# Reshaping a minibinder for an acyl-CoA thioesterase

The binder covers a stretch of β-sheet on an acyl-CoA thioesterase from a Deltaproteobacteria bacterium. This surface offers a strand edge with free backbone groups, several arginines and lysines, and a hydrophobic patch toward the C-terminus. The 73-residue minibinder lays its N-terminal loop across the sheet, pairs a strand with the edge, and rests two helices on the patch.

Target sequence: MSQSSLHRCEVELVVPFHDVDAMQVVWHGHYLKYFEIARALLFDQAGIDLYKYHAESGYLFPVVRTSIKHIHPLRYRDRFVCAARVAELRRKIVVDFEIRLAEGGTLCARGRTEQVAIRSHDFKLELAVPDYIRRAMGGGDDN

Starting binder: HEWVPYDQPSPEDGPNPIEVTEYSGAAPLVKRLTREEVKRYAGDPEMFEIAVDLLASLFGEEEREEMERRYLN

This is the structural model for those sequences.
């Protein structure tokens, strides 16, 4: 599978004091924040601002499910890279994530977020992601 | 490095990764398909399966069972 056909990005972050518990380990909920940062960059690189697109199109794209596999903990002051890659764009916007320590590349977590398209005025579920989004984020290999 | 899809196991996961799944507070706001929309898809098995798969992925596998019970029996 050619990686050039998939949209992906990376962001480097440092674990701040406020993200850790008494054992200096990152609490589960902050991973969702790290994922959101990388996902926003992913859309930005595709030229998509989903909030602005909502105003023009009448669609919203809520995240409805987030899944995380925890493998190695992040600790206070760890420098890490959160990578995001588009996994699906047909019925849902599915983005996969990896969090790795910047030094050594140790895998800390893998994740997935799932967004659906809904009509903004009544929140009715749409069965497909709009073509505009799929073309912008799918690259050249969306047969 | 080659990317492993989230739903597939990876050697780097180790033997016992701790997996957590959370549904967003926005999920309850999503309005489901109407009875008439689902009924139309039940007359087209391929489209019904697509709709049921999407609903199950959003609202849980119990949703698949409910839809199948309601519209295929």
């Amino acid at each position: 599978m050619s990686q050039s056909s998939l949209h992906r990005c990376e962001v480097e972050l440092v674990v701040p004091f406020h993200d850790v518990d008494a054992m200096q380990v990152v609490w589960h909920g902050h991973y969702l924040k790290y994922f959101e940062i990388a996902r926003a960059l992913l859309f930005d690189q595709a030229g998509i601002d989903l909030y602005k697109y909502h105003a023009e199109s009448g669609y919203l794209f809520p995240v409805v499910r987030t899944s995380i596999k925890h493998i190695h903990p992040l600790r206070y002051r760890d420098r890490f890279v959160c990578a995001a890659r588009v996994a699906e764009l047909r019925r849902k916007i599915v983005v996969d994530f990896e969090i790795r320590l910047a030094e050594g590349g140790t895998l800390c977590a893998r994740g997935r977020t799932e967004q659906v398209a809904i009509r903004s005025h009544d929140f009715k579920l749409e069965l497909a992601v709009p073509d505009y989004i799929r073309r912008a984020m799918g690259g050249g290999d969306d047969n | 490095h080659e990317w492993v899809p989230y739903d597939q196991p990876s050697p780097e996961d180790g033997p016992n990764p701790i997996e957590v799944t959370e549904y967003s507070g926005a999920a309850p706001l999503v309005k489901r398909l109407t009875r008439e929309e689902v009924k139309r898809y039940a007359g087209d098995p391929e489209m019904f399966e697509i709709a049921v798969d999407l609903l199950a992925s959003l609202f849980g596998e119990e949703e698949r069972e409910e839809m199948e019970r309601r519209y295929l029996n």

Every structure here is computed, and every binding outcome is inferred from those models without any measurement. Each round makes replacements in the reference, the best binder so far, which is initially the starting design.

## Round 1: P9F+E22D

The binder's loop residue P9 grazes target R110. Its strand residue E22 hydrogen-bonds to target H28 and pairs backbones with T66. The P9F+E22D variant is predicted to lose much of its affinity. It has no reliable pose, so new contacts cannot be read. Aspartate may be too short to reach H28, or the loop may miss proline's stiffness.

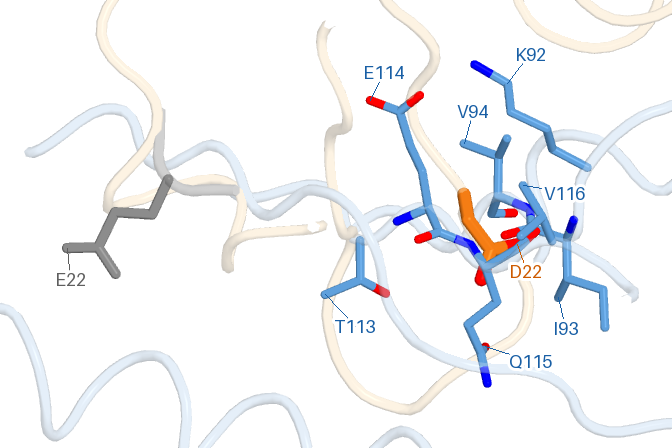
E22D overlaid on the reference pose near target K92, V94, E114 and V116, with the old side chain gray, the new one orange and target residues blue. Dashes in these pictures mark polar contacts in a single prediction; a bond that most other predictions lack is treated as absent in the text.

## Round 2: Y6E+E22H

Binder Y6 lies against target S67, I68, K69, R110, G111 and R112. It hydrogen-bonds to the I68 backbone, while its own backbone bonds to K69 and D96. Binder E22 bonds to target H28. Grafting Y6E+E22H onto the reference greatly loosens its predicted grip. The binder cannot be placed with confidence. Glutamate might seem suited to such basic neighbors, but it probably cannot replace a ring's broad packing surface.

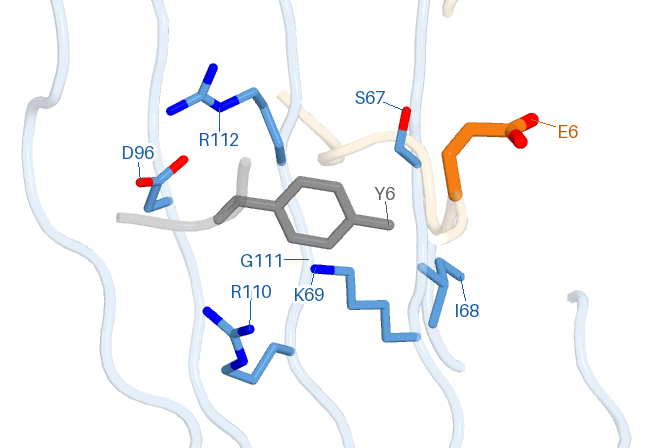
Y6E overlaid on the reference pose, with target S67, K69, R110 and R112.

## Round 3: S10K+L29K

Binder S10 only brushes target R110, while L29, in the first helix, packs against target F123. With S10K+L29K, predicted affinity decreases sharply. No dependable pose emerges. Either lysine could be responsible: one brings positive charge toward an arginine, and the other puts a charge where a hydrophobic contact was.

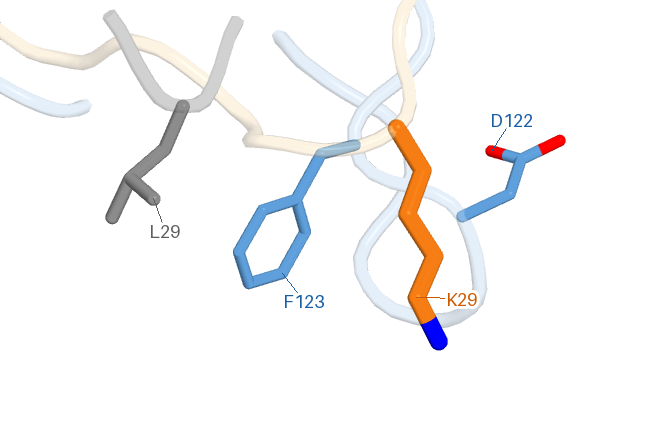
L29K overlaid on the reference pose, with target D122 and F123.

## Round 4: Y6F+V20T+E22Y

Binder Y6 fills its site on the sheet, V20 touches target H28 and pairs with I68, and E22 bonds to H28. This variant is expected to keep about the reference's affinity, and is not carried forward.

F6 retains the ring's packing without the hydroxyl bond to target I68. T20 keeps its backbone pairing but leaves H28, and Y22 both bonds to H28 and packs against target H28, L32 and I68. Binder T21 loses its bond to target S67. Gains and losses may cancel.

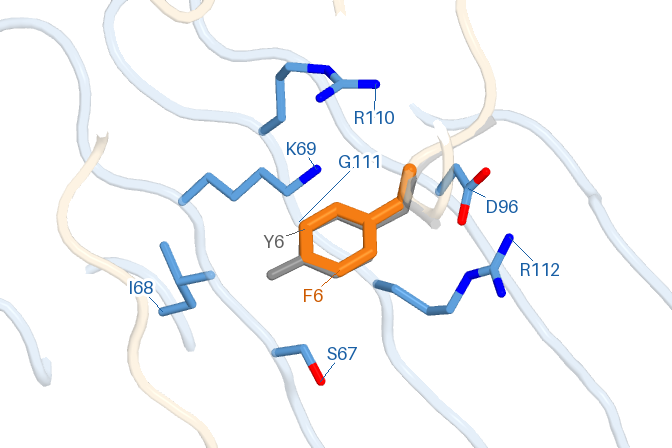
Y6F among target S67, I68, K69, R110 and R112.

## Round 5: E2N+V4Y+Y6E

In the binder's loop, E2 has no lasting contact, V4 bonds through its backbone to target R110, and Y6 packs between target K69 and R112. Grafting on these three replacements is predicted to loosen the grip severely. The pose is unresolved. Loss of the ring at position 6 is again a suspect, and a tyrosine two positions away apparently cannot compensate.

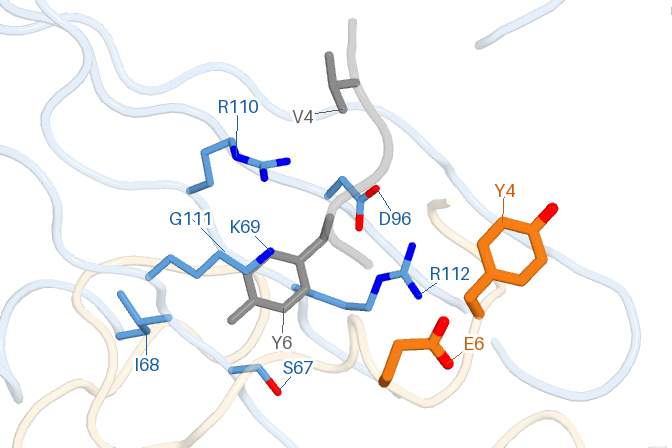
Y6E and V4Y overlaid on the reference pose, with target K69, D96, R110 and R112.

## Round 6: E12L+Y23L

Binder E12 forms a salt bridge with target R100 and touches L107, while strand residue Y23 rests on target R65. With E12L+Y23L, affinity is expected to decrease, and the reference stands. The modelled placement is uncertain. Leucine can neither pair with R100's charge nor offer R65 a flat aromatic face, and either loss could matter.

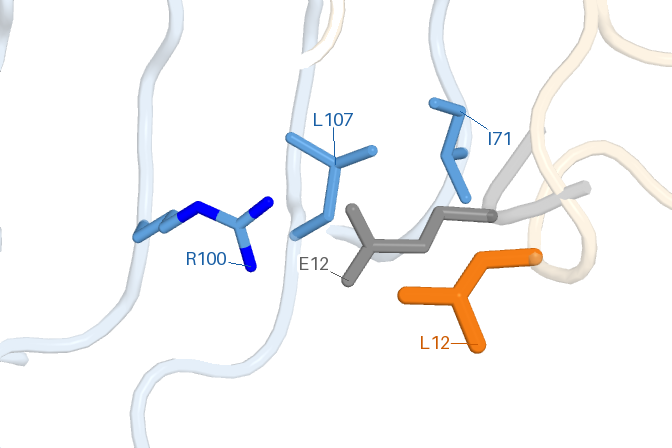
E12L beside target I71, R100 and L107.

## Round 7: W3F+E37D+M47L

Binder W3 covers target R8, A83, A84, R85, D96, F97 and E98. In the helices, E37 forms a salt bridge with target K124, and M47 touches target L127. The variant is predicted to keep roughly the same affinity, so the reference is retained.

F3 reaches the same neighbors and D37 preserves the bridge, while L47 makes no consistent contact. A smaller ring seems adequate at position 3, and the methionine's contact looks dispensable.

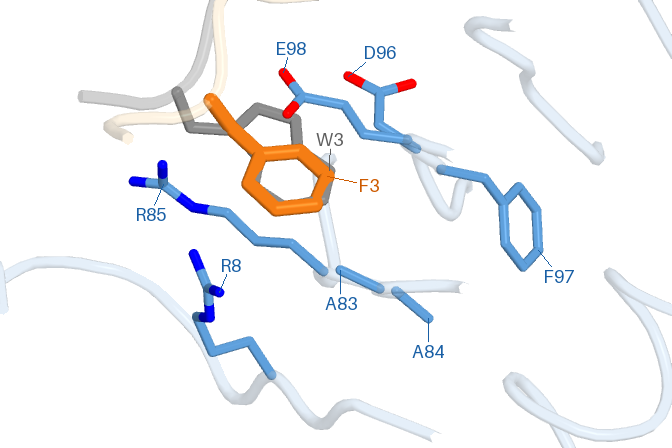
W3F against target R8, A83, R85, F97 and E98.

## Round 8: D13S+L29N

Binder D13 forms a salt bridge with target R110, and L29 leans on target F123. Grafting D13S+L29N onto the reference loosens its modelled grip drastically. No trustworthy complex results. Serine gives up a charge pair and asparagine a hydrophobic contact, so the damage could lie at either end of the interface.

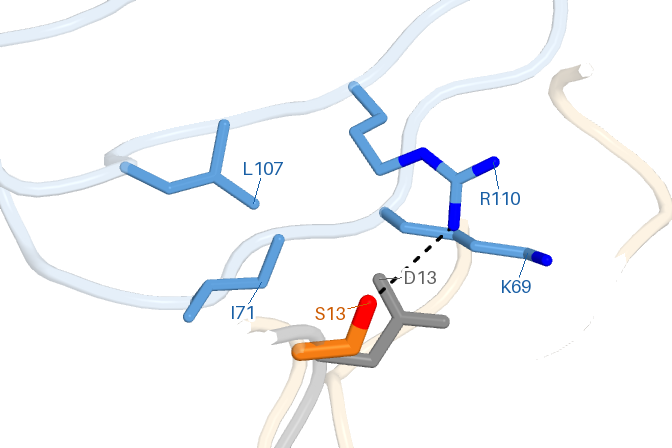
D13S near target K69, I71, L107 and R110.

## Round 9: E22Y+I50W

Binder E22 bonds to target H28, and I50, in the second helix, packs against target R91. With E22Y+I50W, predicted affinity increases, and this variant becomes the reference.

Y22 keeps the H28 bond and packs against target H28, L32, T66 and I68. The pose shifts, taking W50 to a different patch made of target V25, H70, I71, H72 and P73. Binder M47 joins it at H72 and P73, and binder E46 forms a salt bridge with target R75, although the strand region gives up some contacts. The added aromatic packing may explain the gain, but neither replacement is tested alone.

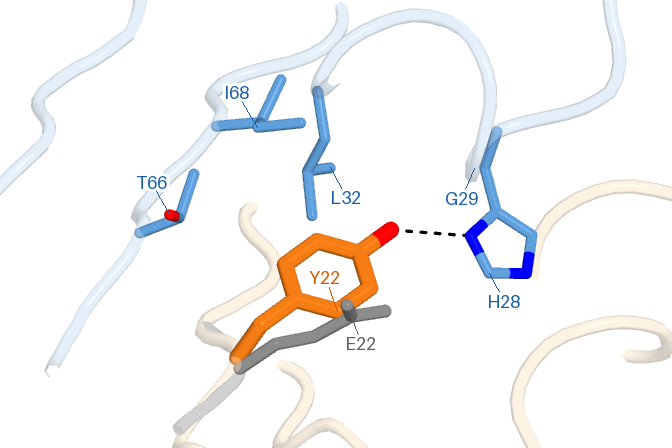
E22Y with target H28, L32, T66 and I68.

## Round 10: E12Q+Y23F+Y41W

In this reference, binder E12 pairs with target R100, Y23 packs on and bonds to target R65, and helix residue Y41 touches target I71 and bonds to its backbone. The variant is predicted to lose affinity and is set aside.

Q12 makes only a hydrogen bond to R100, and F23 packs against R65 without bonding. The pose moves again: W41 lands on target L125 and L127, and the contacts of binder E46 and M47 with R75, H72 and P73 disappear. Weaker polar contacts and the rearrangement could both contribute.

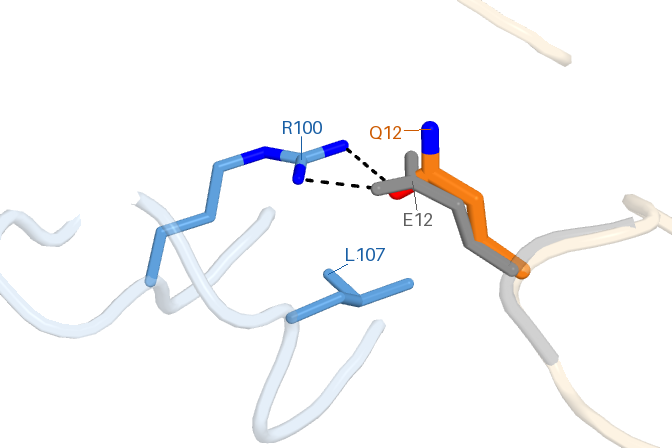
E12Q beside target R100 and L107.

## Round 11: D7P+E19R

Binder D7 forms a salt bridge with target R112, and strand residue E19 lies against target K69. Grafting on D7P+E19R is expected to loosen the grip substantially. The prediction settles on no clear pose. Removing two acids and adding an arginine probably suits this basic surface poorly, and proline may also distort the loop.

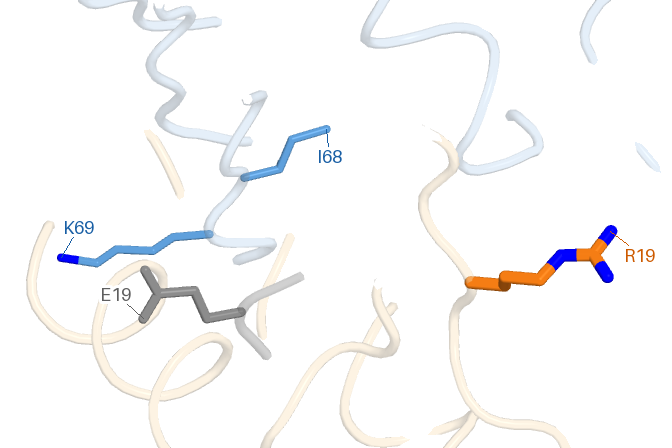
E19R overlaid on the reference pose, with target I68 and K69.

## Round 12: Y6E+P9D+S10E

Binder Y6 sits in its site on the sheet, while P9 and S10 skim target R110. With all three made acidic, predicted affinity falls steeply. The binder's position is left undetermined. Extra negative charge near the target's arginines does not appear to make up for the missing ring and proline.

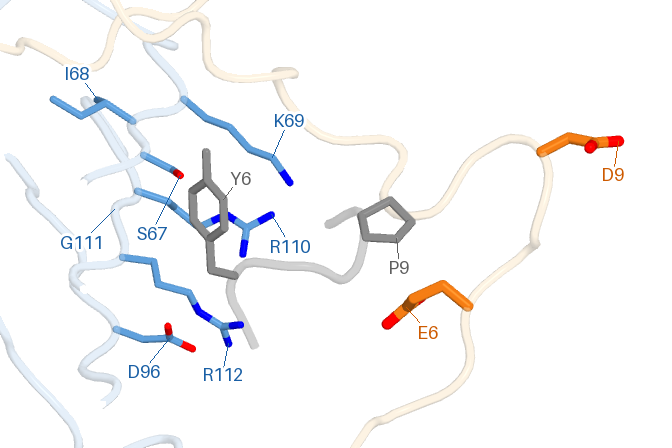
Y6E and P9D overlaid on the reference pose, with target K69, R110 and R112.

## Round 13: W3F+Y6F

Binder W3 lies on the target patch around A84 and F97, and Y6 on the one around I68 and G111. The W3F+Y6F variant is expected to hold about the same affinity, and the reference stays.

Both phenylalanines preserve the packing, and F3 also reaches target R8. The hydroxyl bond to target I68 goes at no evident net cost, suggesting that these sites mainly reward a flat ring.

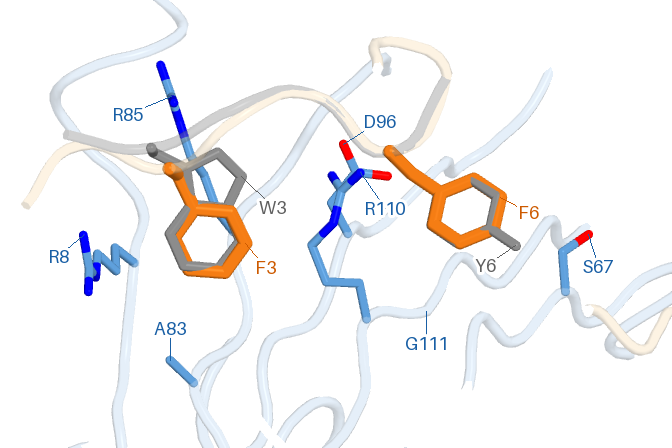
W3F and Y6F with target R8, A83, R85, S67 and R110.

## Round 14: Y6A+E19D

Binder Y6 and E19 both touch target K69, with Y6 also spanning R110 to R112. Grafting on Y6A+E19D greatly weakens the computed grip. There is no credible pose to inspect. Aspartate preserves the charge at position 19, so the space left by alanine is the likelier cause, though this is not isolated.

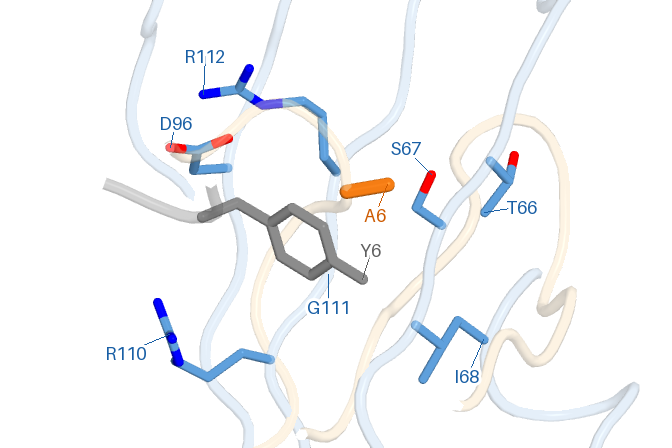
Y6A overlaid on the reference pose, with target S67, I68, R110 and R112.

## Round 15: D7E+E49R

Binder D7 pairs with target R112, and E49, in the second helix, makes only glancing contact with target M23. With D7E+E49R, affinity is expected to drop sharply. The docking is unreliable, and the old contacts do not explain so large an effect. The salt bridge may need aspartate's exact length, or the charge reversal may unsettle the helices.

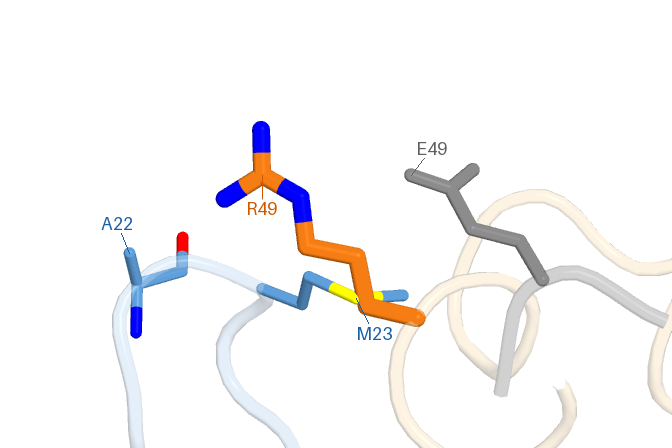
E49R overlaid on the reference pose, with target A22 and M23.

## Round 16: Y6L+D13L

Binder Y6 packs against target R110 and its neighbors, and D13 pairs with that same arginine. The variant is predicted to suffer a large loss of affinity. No firm pose is found. Branched leucine may fit poorly where a flat ring lay, but the lost salt bridge could also be responsible.

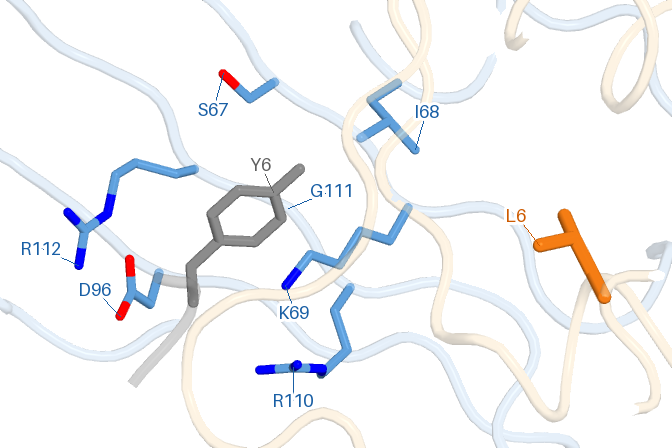
Y6L overlaid on the reference pose, with target K69, R110, G111 and R112.

## Round 17: Y6R+P17D+D53E

Binder Y6 occupies its usual site, loop residue P17 brushes target K69, H70 and I71, and helix residue D53 touches target M23. Grafting on these replacements loosens the predicted grip severely. The model cannot seat the binder convincingly. An arginine among target K69, R110 and R112 would plausibly be repelled, though the other changes may contribute.

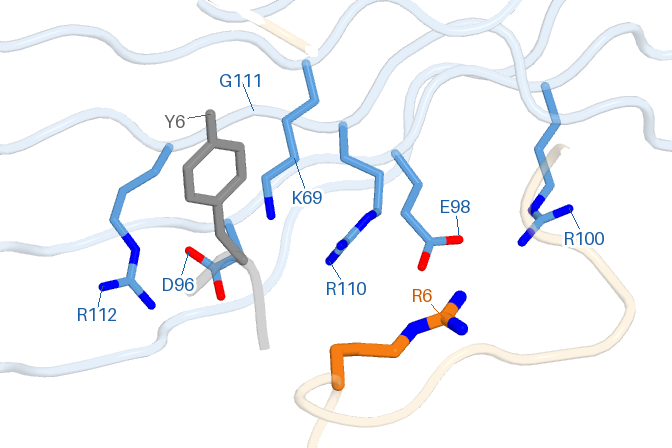
Y6R overlaid on the reference pose, with target K69, D96, R110 and R112.

## Round 18: Y22E+E37A+W50I

Binder Y22 packs around target H28 and L32, and W50 sits on the patch around target H72. E37, in the first helix, has no stable contact in this reference. With Y22E+E37A+W50I, predicted affinity increases greatly, and this variant becomes the reference.

E22 bonds to target H28 and touches L32, I50 packs against target R91 and L127, and A37 just grazes L127. Binder V20 and T21 regain target H28 and S67, while the contacts with H72, P73 and R75 vanish. Two of these replacements undo round 9, leaving E37A as the only change from the start. Alanine favors helices and may help them settle against the target, but its faint contact does not explain the gain.

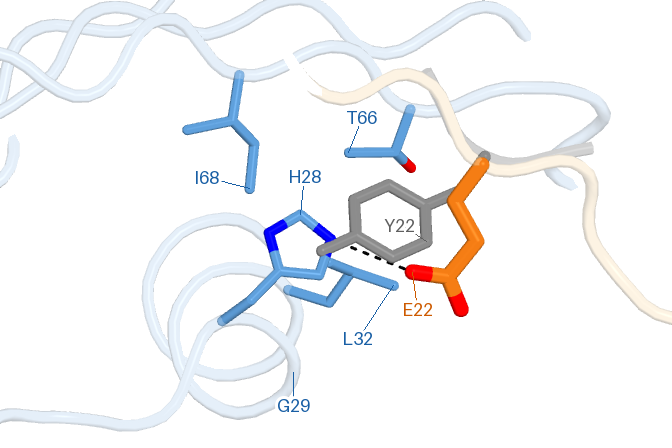
Y22E with target H28, L32, T66 and I68.

## Round 19: P5A+D13E+F59Y

Binder P5 bonds through its backbone to target R110, D13 forms a salt bridge with R110, and F59, in the second helix, packs against target V64. The variant is predicted to keep about the reference's affinity and is not adopted.

A5 and Y59 preserve their contacts. E13 pairs with both target K69 and R110 and touches I71, while binder H1 loses its bond to target E98. Keeping the essential chemistry at each position probably accounts for the even result.

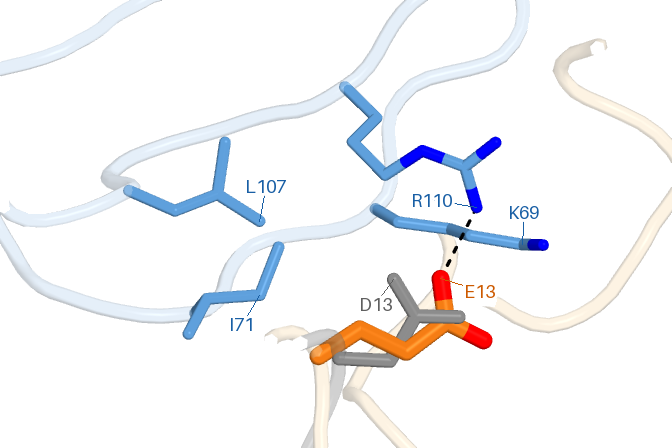
D13E with target K69, I71, L107 and R110.

## The final design

The best design overall is the one from round 18: HEWVPYDQPSPEDGPNPIEVTEYSGAAPLVKRLTREAVKRYAGDPEMFEIAVDLLASLFGEEEREEMERRYLN

It differs from the start only by E37A, yet is predicted to bind far better, with a confidently modelled interface. That comparison isolates the alanine's benefit, even though it removes the starting salt bridge to target K124. The helices sit somewhat differently: binder L33 packs against target I118 and F123, A51 against L127, and L58 against V64, K92 and E114.

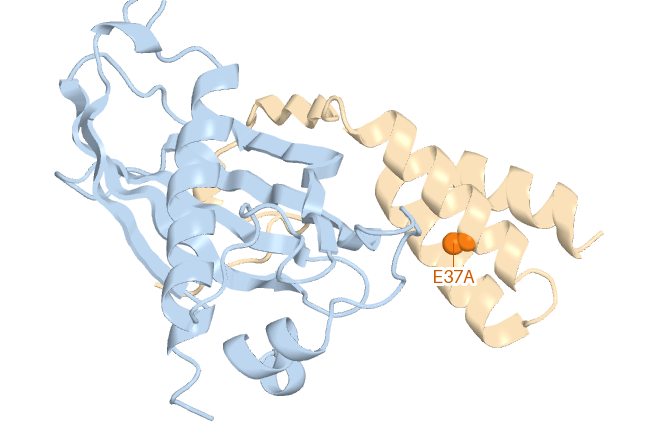
The final complex, with the target pale blue, the binder pale orange and the side chain that differs from the start as orange spheres.

## What this target wants from a binder

The predictions favor a flat aromatic ring at binder position 6, against target S67 to K69 and R110 to R112. Tyrosine and phenylalanine both serve, whereas every variant with glutamate, alanine, leucine or arginine there is predicted to bind far more weakly. Position 3 accepts tryptophan or phenylalanine.

Around those rings, the models favor acids facing the target's arginines: D7 for R112, E12 for R100, and aspartate or glutamate at 13 for R110. The binder's strand should keep its backbone pairing with target T66, I68 and H70, with glutamate or tyrosine at 22 reaching H28 and tyrosine at 23 against R65. In the helices, the predictions favor alanine at 37 and hydrophobic side chains at 29, 50, 54 and 58, which meet target F123, L127, V64 and the stems of R91 and K92.

They argue against losing the ring at 6, neutralizing the loop's acids, adding positive charge beside the basic sheet, or making position 29 polar. Apart from E37A, these preferences rest on combined replacements and modelled contacts, so they are firmest where several rounds agree.